Client: The target is coproporphyrinogen III oxidase from Fusobacterium, or possibly one domain of it: MLIHCFKILGEKNEIYIEDNIILYIRETLKWIDTYNDEKLLQLNKGINYYGITYLDAKGIIHLKKILLGWKKLFQKAPSYFRLTGLFCFNINKREKIPYLKQELLSQLDSLINLCETAIKQNKIIYHGGI

The starting nanobody, numbered sequentially along its chain, is: QVQLVESGGGLVQPGGSLRLSCAASGSISRINSRGWYRQAPGKQRELVAHISSRGYTYYADSVKGRFTISRDNAKNTVYLQMNSLKPEDTAVYYCNEHPGSSIPEDPAYASKYGSWGQGTQVTVSS

The predicted pose of the binder on its target:
């Protein structure tokens, strides 16, 4: 199973978000101004799916707001529901990925909490793609 | 590679209890879920219980209130407490390790991304 890792730059503690969740919200992540490099010189939009992304304070605040929006929407879901996943050529349709709502909310909360900590400390968030 | 070893199966009378265990070893994913499936003769393998790495659980309707799944992450072991056993619970029980936290309802999906134990027989008979 593919995962994305996030951490505060310079710290060892990592949190993980499953790729299926990142893919589901991906279009809204493209709204965020981000950077391709640690020195924040190469501006980009959204996360680098196959690579590394850096977020400054402004980007982290924007990410937190987007995640809070998704959390509010997912809180309305049934306790058990399916996310639409990647297209599967061998069956010519998209995967339907069943999740417990609380598990999905818990992963979103872990990233929201990381954003809050980084904002308070005025630090950069590192994202490692798949 | 993840290796799974089930134990705790056996013969029990209706109304009795059994506790299944499944120890995992090898390269276990950082986010993983565990599940118990069962297969009765002539039937398809079916999901019985699931537990996420964060401890959220799911049960098939046929076992709700009677079975409890739990995990001990320090021992990489998952348990299935089976109470009020009925003859229709007779089956080979398989544990599964699945990378990620989704619920692999379809055993084919569980096989594609996860690992299975060899199974343990549970027989409920008077």
């Amino acid at each position: 199973m593919l995962i994305h890792c996030f951490k505060i730059l310079g710290e060892k503690n990592e949190i993980y978000i499953e790729d299926n969740i990142i893919l589901y919200i991906r279009e809204t992540l493209k709204w965020i101004d981000t950077y391709n490099d640690e020195k924040l010189l190469q501006l980009n939009k959204g996360i680098n799916y196959y690579g590394i992304t850096y977020l400054d304070a402004k980007g982290i605040i924007h990410l937190k707001k987007i995640l809070l929006g998704w959390k509010k929407l997912f809180q309305k879901a049934p306790s058990y529901f399916r996310l639409t996943g990647l297209f599967c050529f061998n069956i010519n349709k998209r995967e339907k990925i069943p999740y417990l709502k609380q598990e999905l909310l818990s992963q979103l909360d872990s990233l929201i909490n990381l954003c809050e900590t980084a904002i308070k400390q005025n630090k950069i968030i590192y994202h490692g793609g798949i | 590679q993840v290796q799974l070893v089930e134990s705790g199966g056996g013969l029990v009378q209706p109304g009795g209890s059994l506790r299944l265990s499944c120890a995992a070893s090898g390269s276990i994913s950082r986010i993983n879920s565990r599940g118990w499936y069962r297969q009765a003769p002539g039937k398809q393998r079916e999901l019985v219980a699931h537990i996420s790495s964060r401890g959220y659980t799911y049960y098939a309707d046929s076992v709700k209130g009677r079975f409890t799944i739990s995990r001990d992450n320090a021992k990489n072991t998952v348990y299935l407490q089976m109470n009020s056993l009925k003859p229709e619970d007779t089956a080979v029980y398989y544990c599964n390790e699945h990378p990620g936290s989704s619920i692999p309802e379809d055993p084919a999906y569980a096989s594609k991304y996860g690992s299975w134990g060899q199974g343990t027989q549970v027989t409920v008979s008077s």

Where does it sit?

Consultant: It covers the target's strand residues Y16, E18, Y80 and E95, the stretch from P98 to L100, and a helix bearing E103. All structures and binding outcomes here are computed, not measured.

Client: In round one, is R54N with I103V a gain, a loss or neutral?

Consultant: A predicted gain. In CDR2, N54 gives up arginine's salt bridge to target E103 and its contact with S106, but hydrogen-bonds to E103. In CDR3, V103 keeps isoleucine's contacts with target Y80 and L100 and its backbone bond to P98. Shorter side chains apparently suffice, though neither earns separate credit. This becomes the parent.

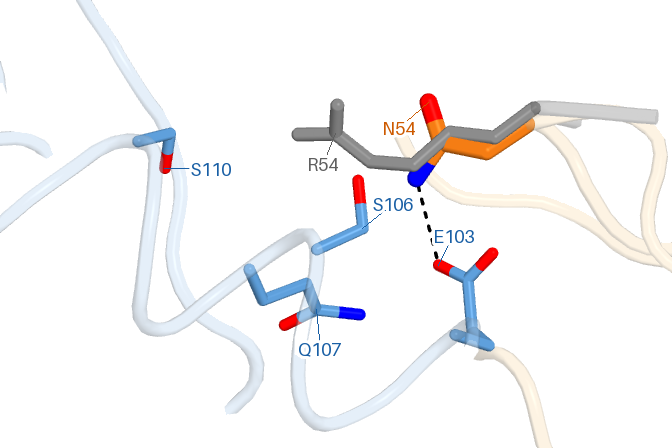
R54N beside target E103 and S106, with the old side chain gray, the new orange and target residues blue. Here and below, any dashes link polar atoms that lie close in one sampled model; a bond that most other predictions lack is treated as absent in the text.

Client: Does G100Y with V103R retain less affinity than the parent?

Consultant: Yes, far less is predicted, with no reliable pose. Binder G100 only grazes target M1 and E18, perhaps leaving no room for a ring, while arginine brings charge against the target's Y80 and L100. The parent stays.

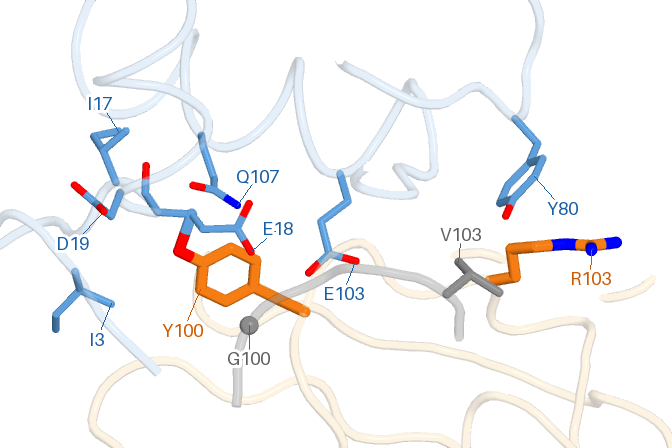
G100Y and V103R near target E18 and Y80.

Client: Which way does binding move with S52T, S101I and Y109F?

Consultant: Sharply downward in the model, which finds no convincing placement. Binder S52 hydrogen-bonds to target E103, and S101 to E18, E103 and Q107, so losing the S101 hydroxyl is a plausible cause. Binder Y109 has little contact to lose.

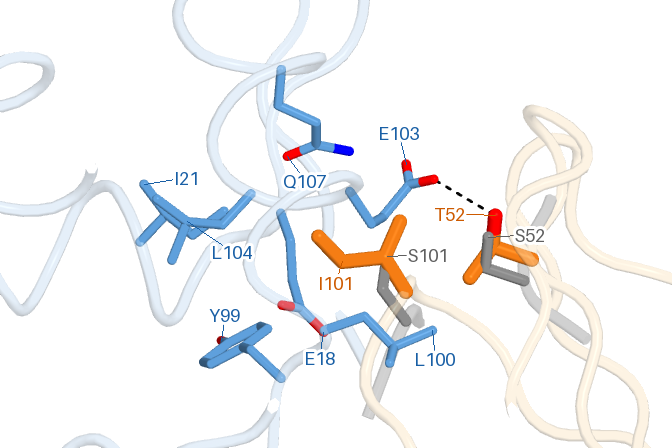
S101I and S52T near target E18, E103 and Q107.

Client: Weaker or stronger with Y58H and S101R?

Consultant: Much weaker, with no dependable pose predicted. Histidine offers target Y80 and L100 less hydrophobic surface than binder Y58 does. Arginine complements the nearby glutamates in charge, but may be too long for serine's space.

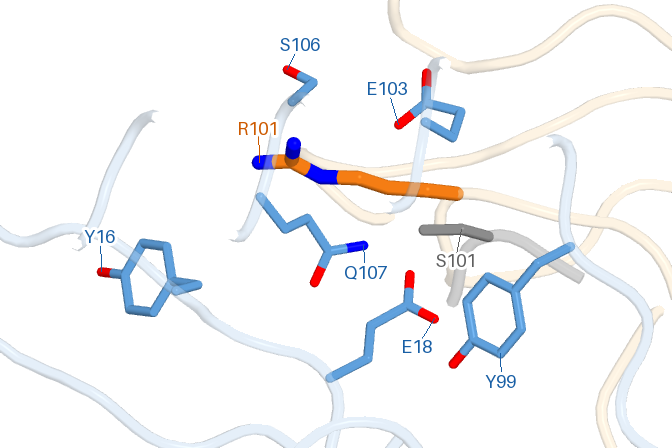
S101R near target E18 and E103.

Client: Does S52N with Y113V compromise recognition?

Consultant: Yes, predicted recognition suffers. Binder N52 still hydrogen-bonds to target E103, but V113 loses tyrosine's bond to E95 and contact with M1. Binder S101 also releases target Q107. New contacts, including a salt bridge from binder K112 to target E95, apparently don't compensate.

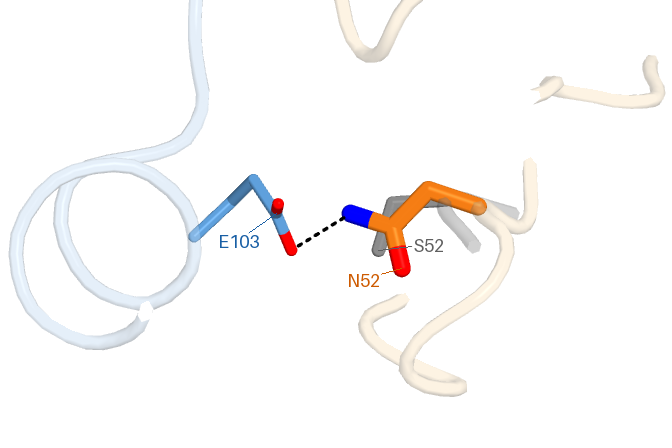
S52N beside target E103.

Client: Would you call Y56R with Y113F a stronger or weaker binder?

Consultant: Far weaker by prediction, without a trustworthy pose. Arginine replaces the ring lying against target Q102 and E103, and phenylalanine lacks the hydroxyl for bonding to target E95. Either could matter.

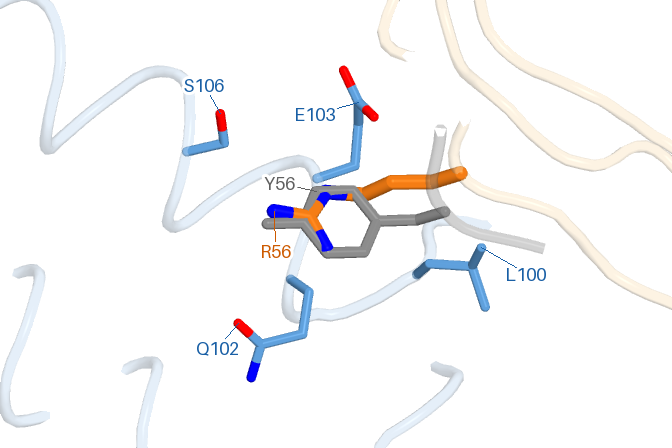
Y56R near target Q102 and E103.

Client: Gain, loss or neutral for S102L with V103D?

Consultant: A large predicted loss, with no settled pose. Leucine may crowd target P98, which binder S102 touches, and aspartate likely pays a price for burying charge against target Y80 and L100.

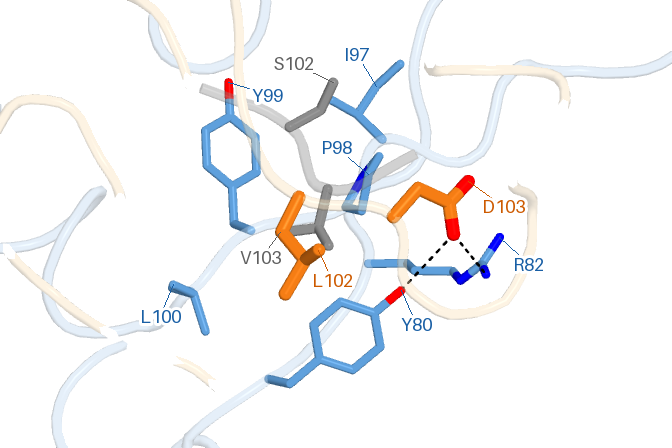
V103D and S102L near target Y80, P98 and L100.

Client: Does Y56F with E105Q hold less affinity than the parent?

Consultant: No, it is predicted to hold more. Binder F56 keeps target Q102 and E103 and adds S106, suggesting the hydroxyl is dispensable. Binder Q105 still touches target Y80, though glutamate's hydrogen bond there and salt bridge to R82 are gone. Binder V103 gains a backbone bond to Y80, which may offset that. Both mutations enter the parent.

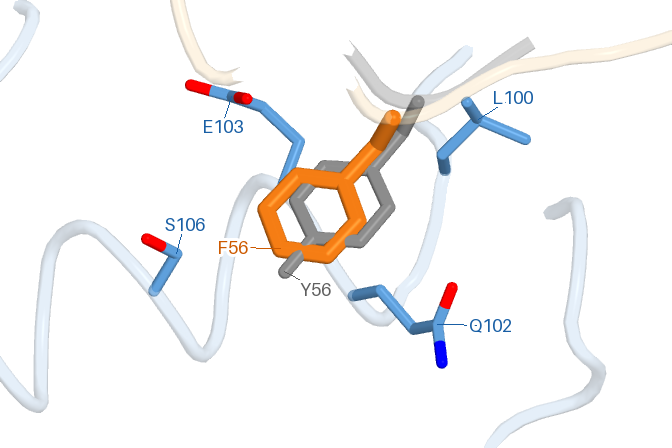
Y56F near target Q102, E103 and S106.

Client: Where does binding go with I31S and N54I?

Consultant: Steeply down, with no credible pose computed. In CDR1, serine gives up the bulk that binder I31 rests against target I3, Y16 and E18. Isoleucine cannot supply binder N54's hydrogen bond to target E103.

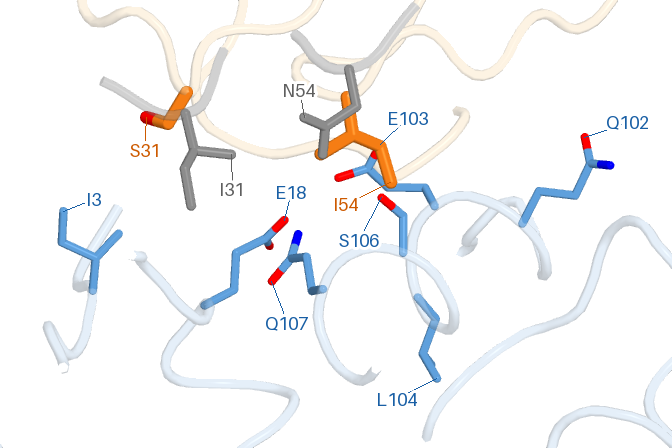
I31S and N54I, overlaid on the parent's pose, near target I3, E18 and E103.

Client: S101N with Q105I: weaker or stronger?

Consultant: Much weaker, by a prediction that yields no firm placement. Asparagine is polar, but may be too large to copy binder S101's bonds to target E18 and Q107. Isoleucine also replaces a flexible polar neighbour of target Y80.

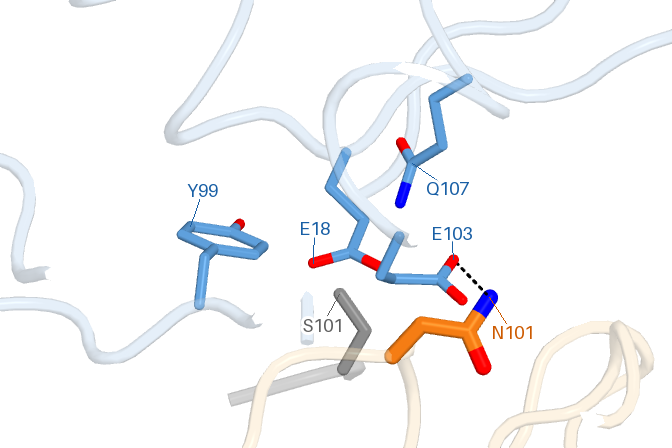
S101N near target E18 and Q107.

Client: Is recognition compromised by S101A, S102G and Q105S?

Consultant: Yes, severely in the model, leaving the pose uncertain. Alanine removes the hydroxyl serving target E18 and Q107, glycine may loosen the loop beside target P98, and serine has less reach toward target Y80.

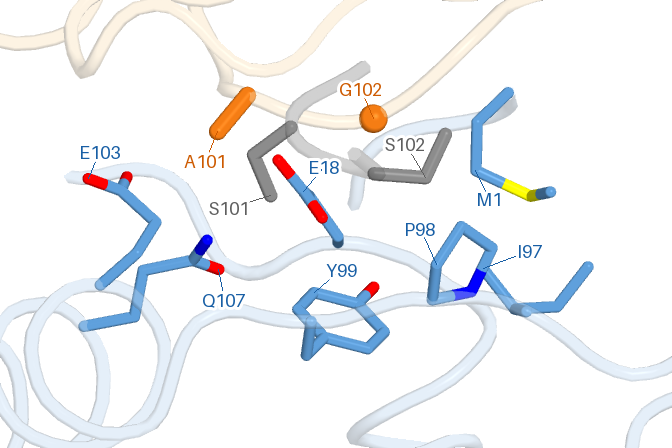
S101A and S102G near target E18, P98 and Q107.

Client: If F56I and V103A are made, is the binder stronger or weaker?

Consultant: Far weaker is expected, and no pose is convincing. Both remain hydrophobic, but isoleucine loses the flat face against the target helix, and alanine probably underfills the space by target Y80 and L100.

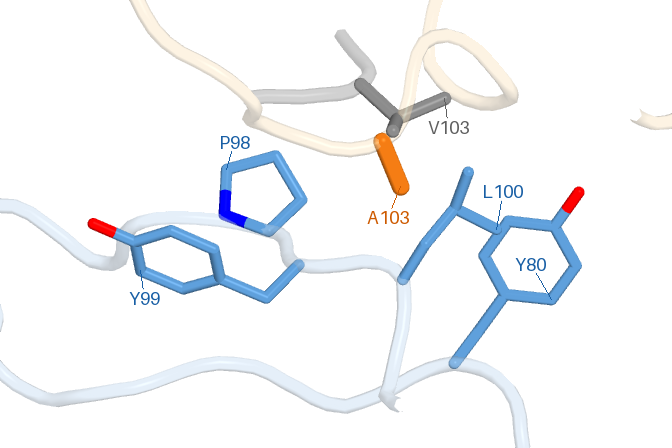
V103A near target Y80 and L100.

Client: How would you label I31L with S52Y?

Consultant: A heavy predicted loss, without a reliable pose. Leucine reshapes the contact with target I3 and Y16. Tyrosine seems the likelier problem, putting a large ring where a small serine bonds to target E103.

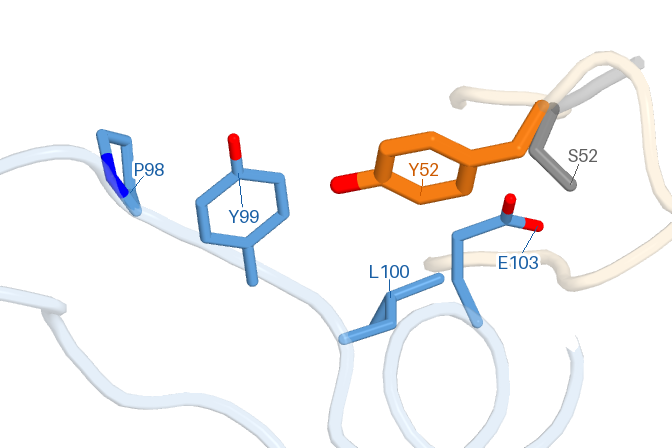
S52Y, overlaid on the parent's pose, near target L100 and E103.

Client: Does the variant with R30D, P99L and S102F retain less affinity?

Consultant: Yes, far less in the model, which cannot place it securely. Aspartate lacks binder R30's reach to target I3 and Y16, leucine replaces a rigid proline touching target M1, and phenylalanine may crowd target P98.

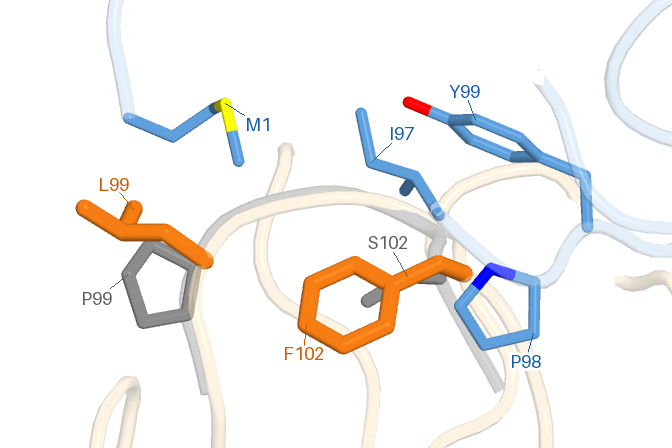
S102F and P99L, overlaid on the parent's pose, near target M1 and P98.

Client: Which direction with F56G, V103I and Q105I?

Consultant: Far downward by prediction, with no dependable pose. The starting binder accommodates I103, so suspicion falls on stripping the ring from target Q102, E103 and S106, or on placing I105 beside target Y80.

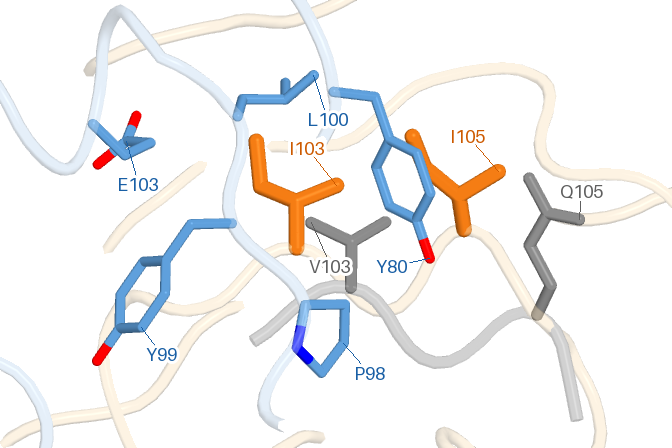
V103I and Q105I near target Y80 and L100.

Client: Weaker or stronger with N54R, F56Y and S111D?

Consultant: Much weaker, with no credible pose predicted. The first two restore starting residues that contact target E103, and binder S111 has no stable target contact, so the contacts don't explain a drop this large.

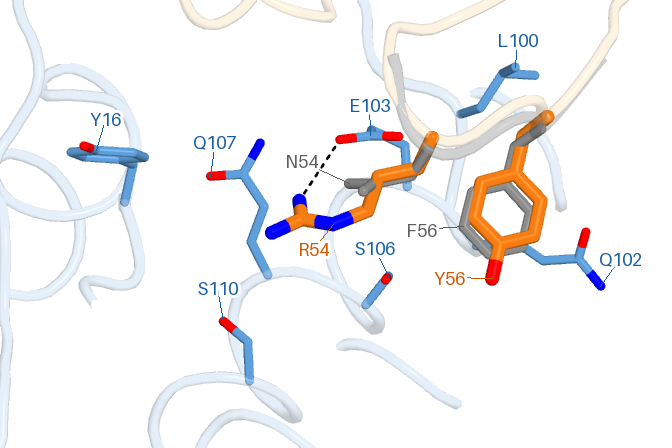
F56Y and N54R near target Q102, E103 and S106.

Client: Do S33A, H98R and S102A compromise recognition?

Consultant: No, predicted recognition improves greatly, and all three are kept. Binder A102 touches target Y99, where serine touched P98. Binder positions 33 and 98 make no lasting target contact before or after, so any effect is presumably through loop shape. Binder I31 adds target I17, Y109 adds I97, and K112 forms a salt bridge with E95, while S101 loses Q107. No single mutation can be credited.

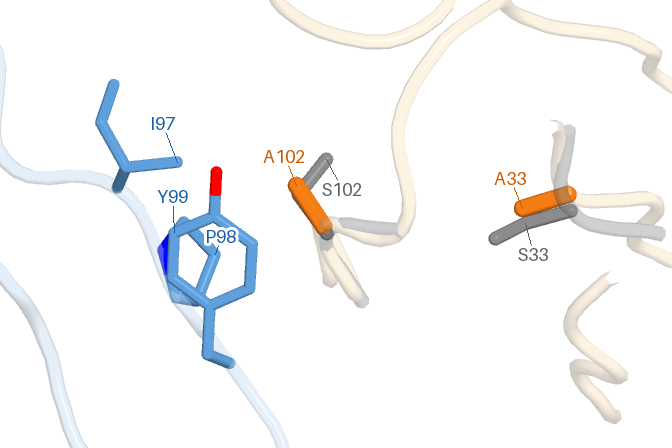
S102A and S33A, with target I97, P98 and Y99.

Client: Which design is best overall?

Consultant: That one, carrying S33A, R54N, Y56F, H98R, S102A, I103V and E105Q. Its modelled interface is confident, and its predicted binding is far better than the start's: QVQLVESGGGLVQPGGSLRLSCAASGSISRINARGWYRQAPGKQRELVAHISSNGFTYYADSVKGRFTISRDNAKNTVYLQMNSLKPEDTAVYYCNERPGSAVPQDPAYASKYGSWGQGTQVTVSS

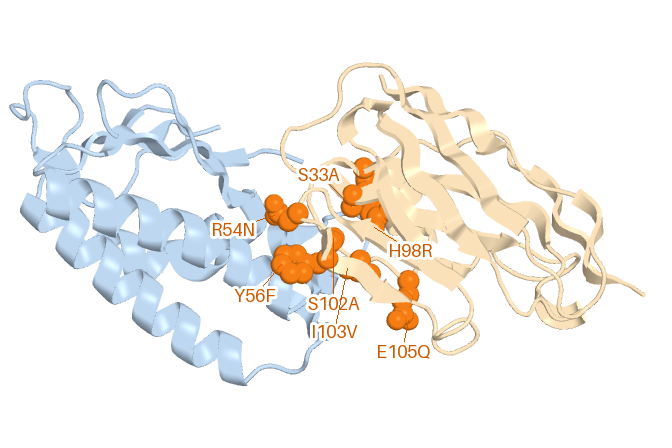
The final complex, with the target pale blue, the binder pale orange and side chains that differ from the start as orange spheres.

Client: What does this target want from a binder?

Consultant: The predictions favor small polar side chains at its glutamates: binder S52 and N54 for target E103, and S101 for target E18. They favor hydrophobic cover from binder I31 at target I3 and Y16, F56 along the helix, and Y58 and V103 at target Y80 and L100, with V103 also bonding through its backbone. Binder R30 engages target Y16, while Y109, K112 and Y113 meet target E95. A small residue suits binder position 102, and neutral glutamine serves at 105.

They disfavor replacing binder S101, adding bulk at 52, 100 or 102, charging 103, or removing the ring at 56. Those mutations all come in combinations, so each warning is an inference.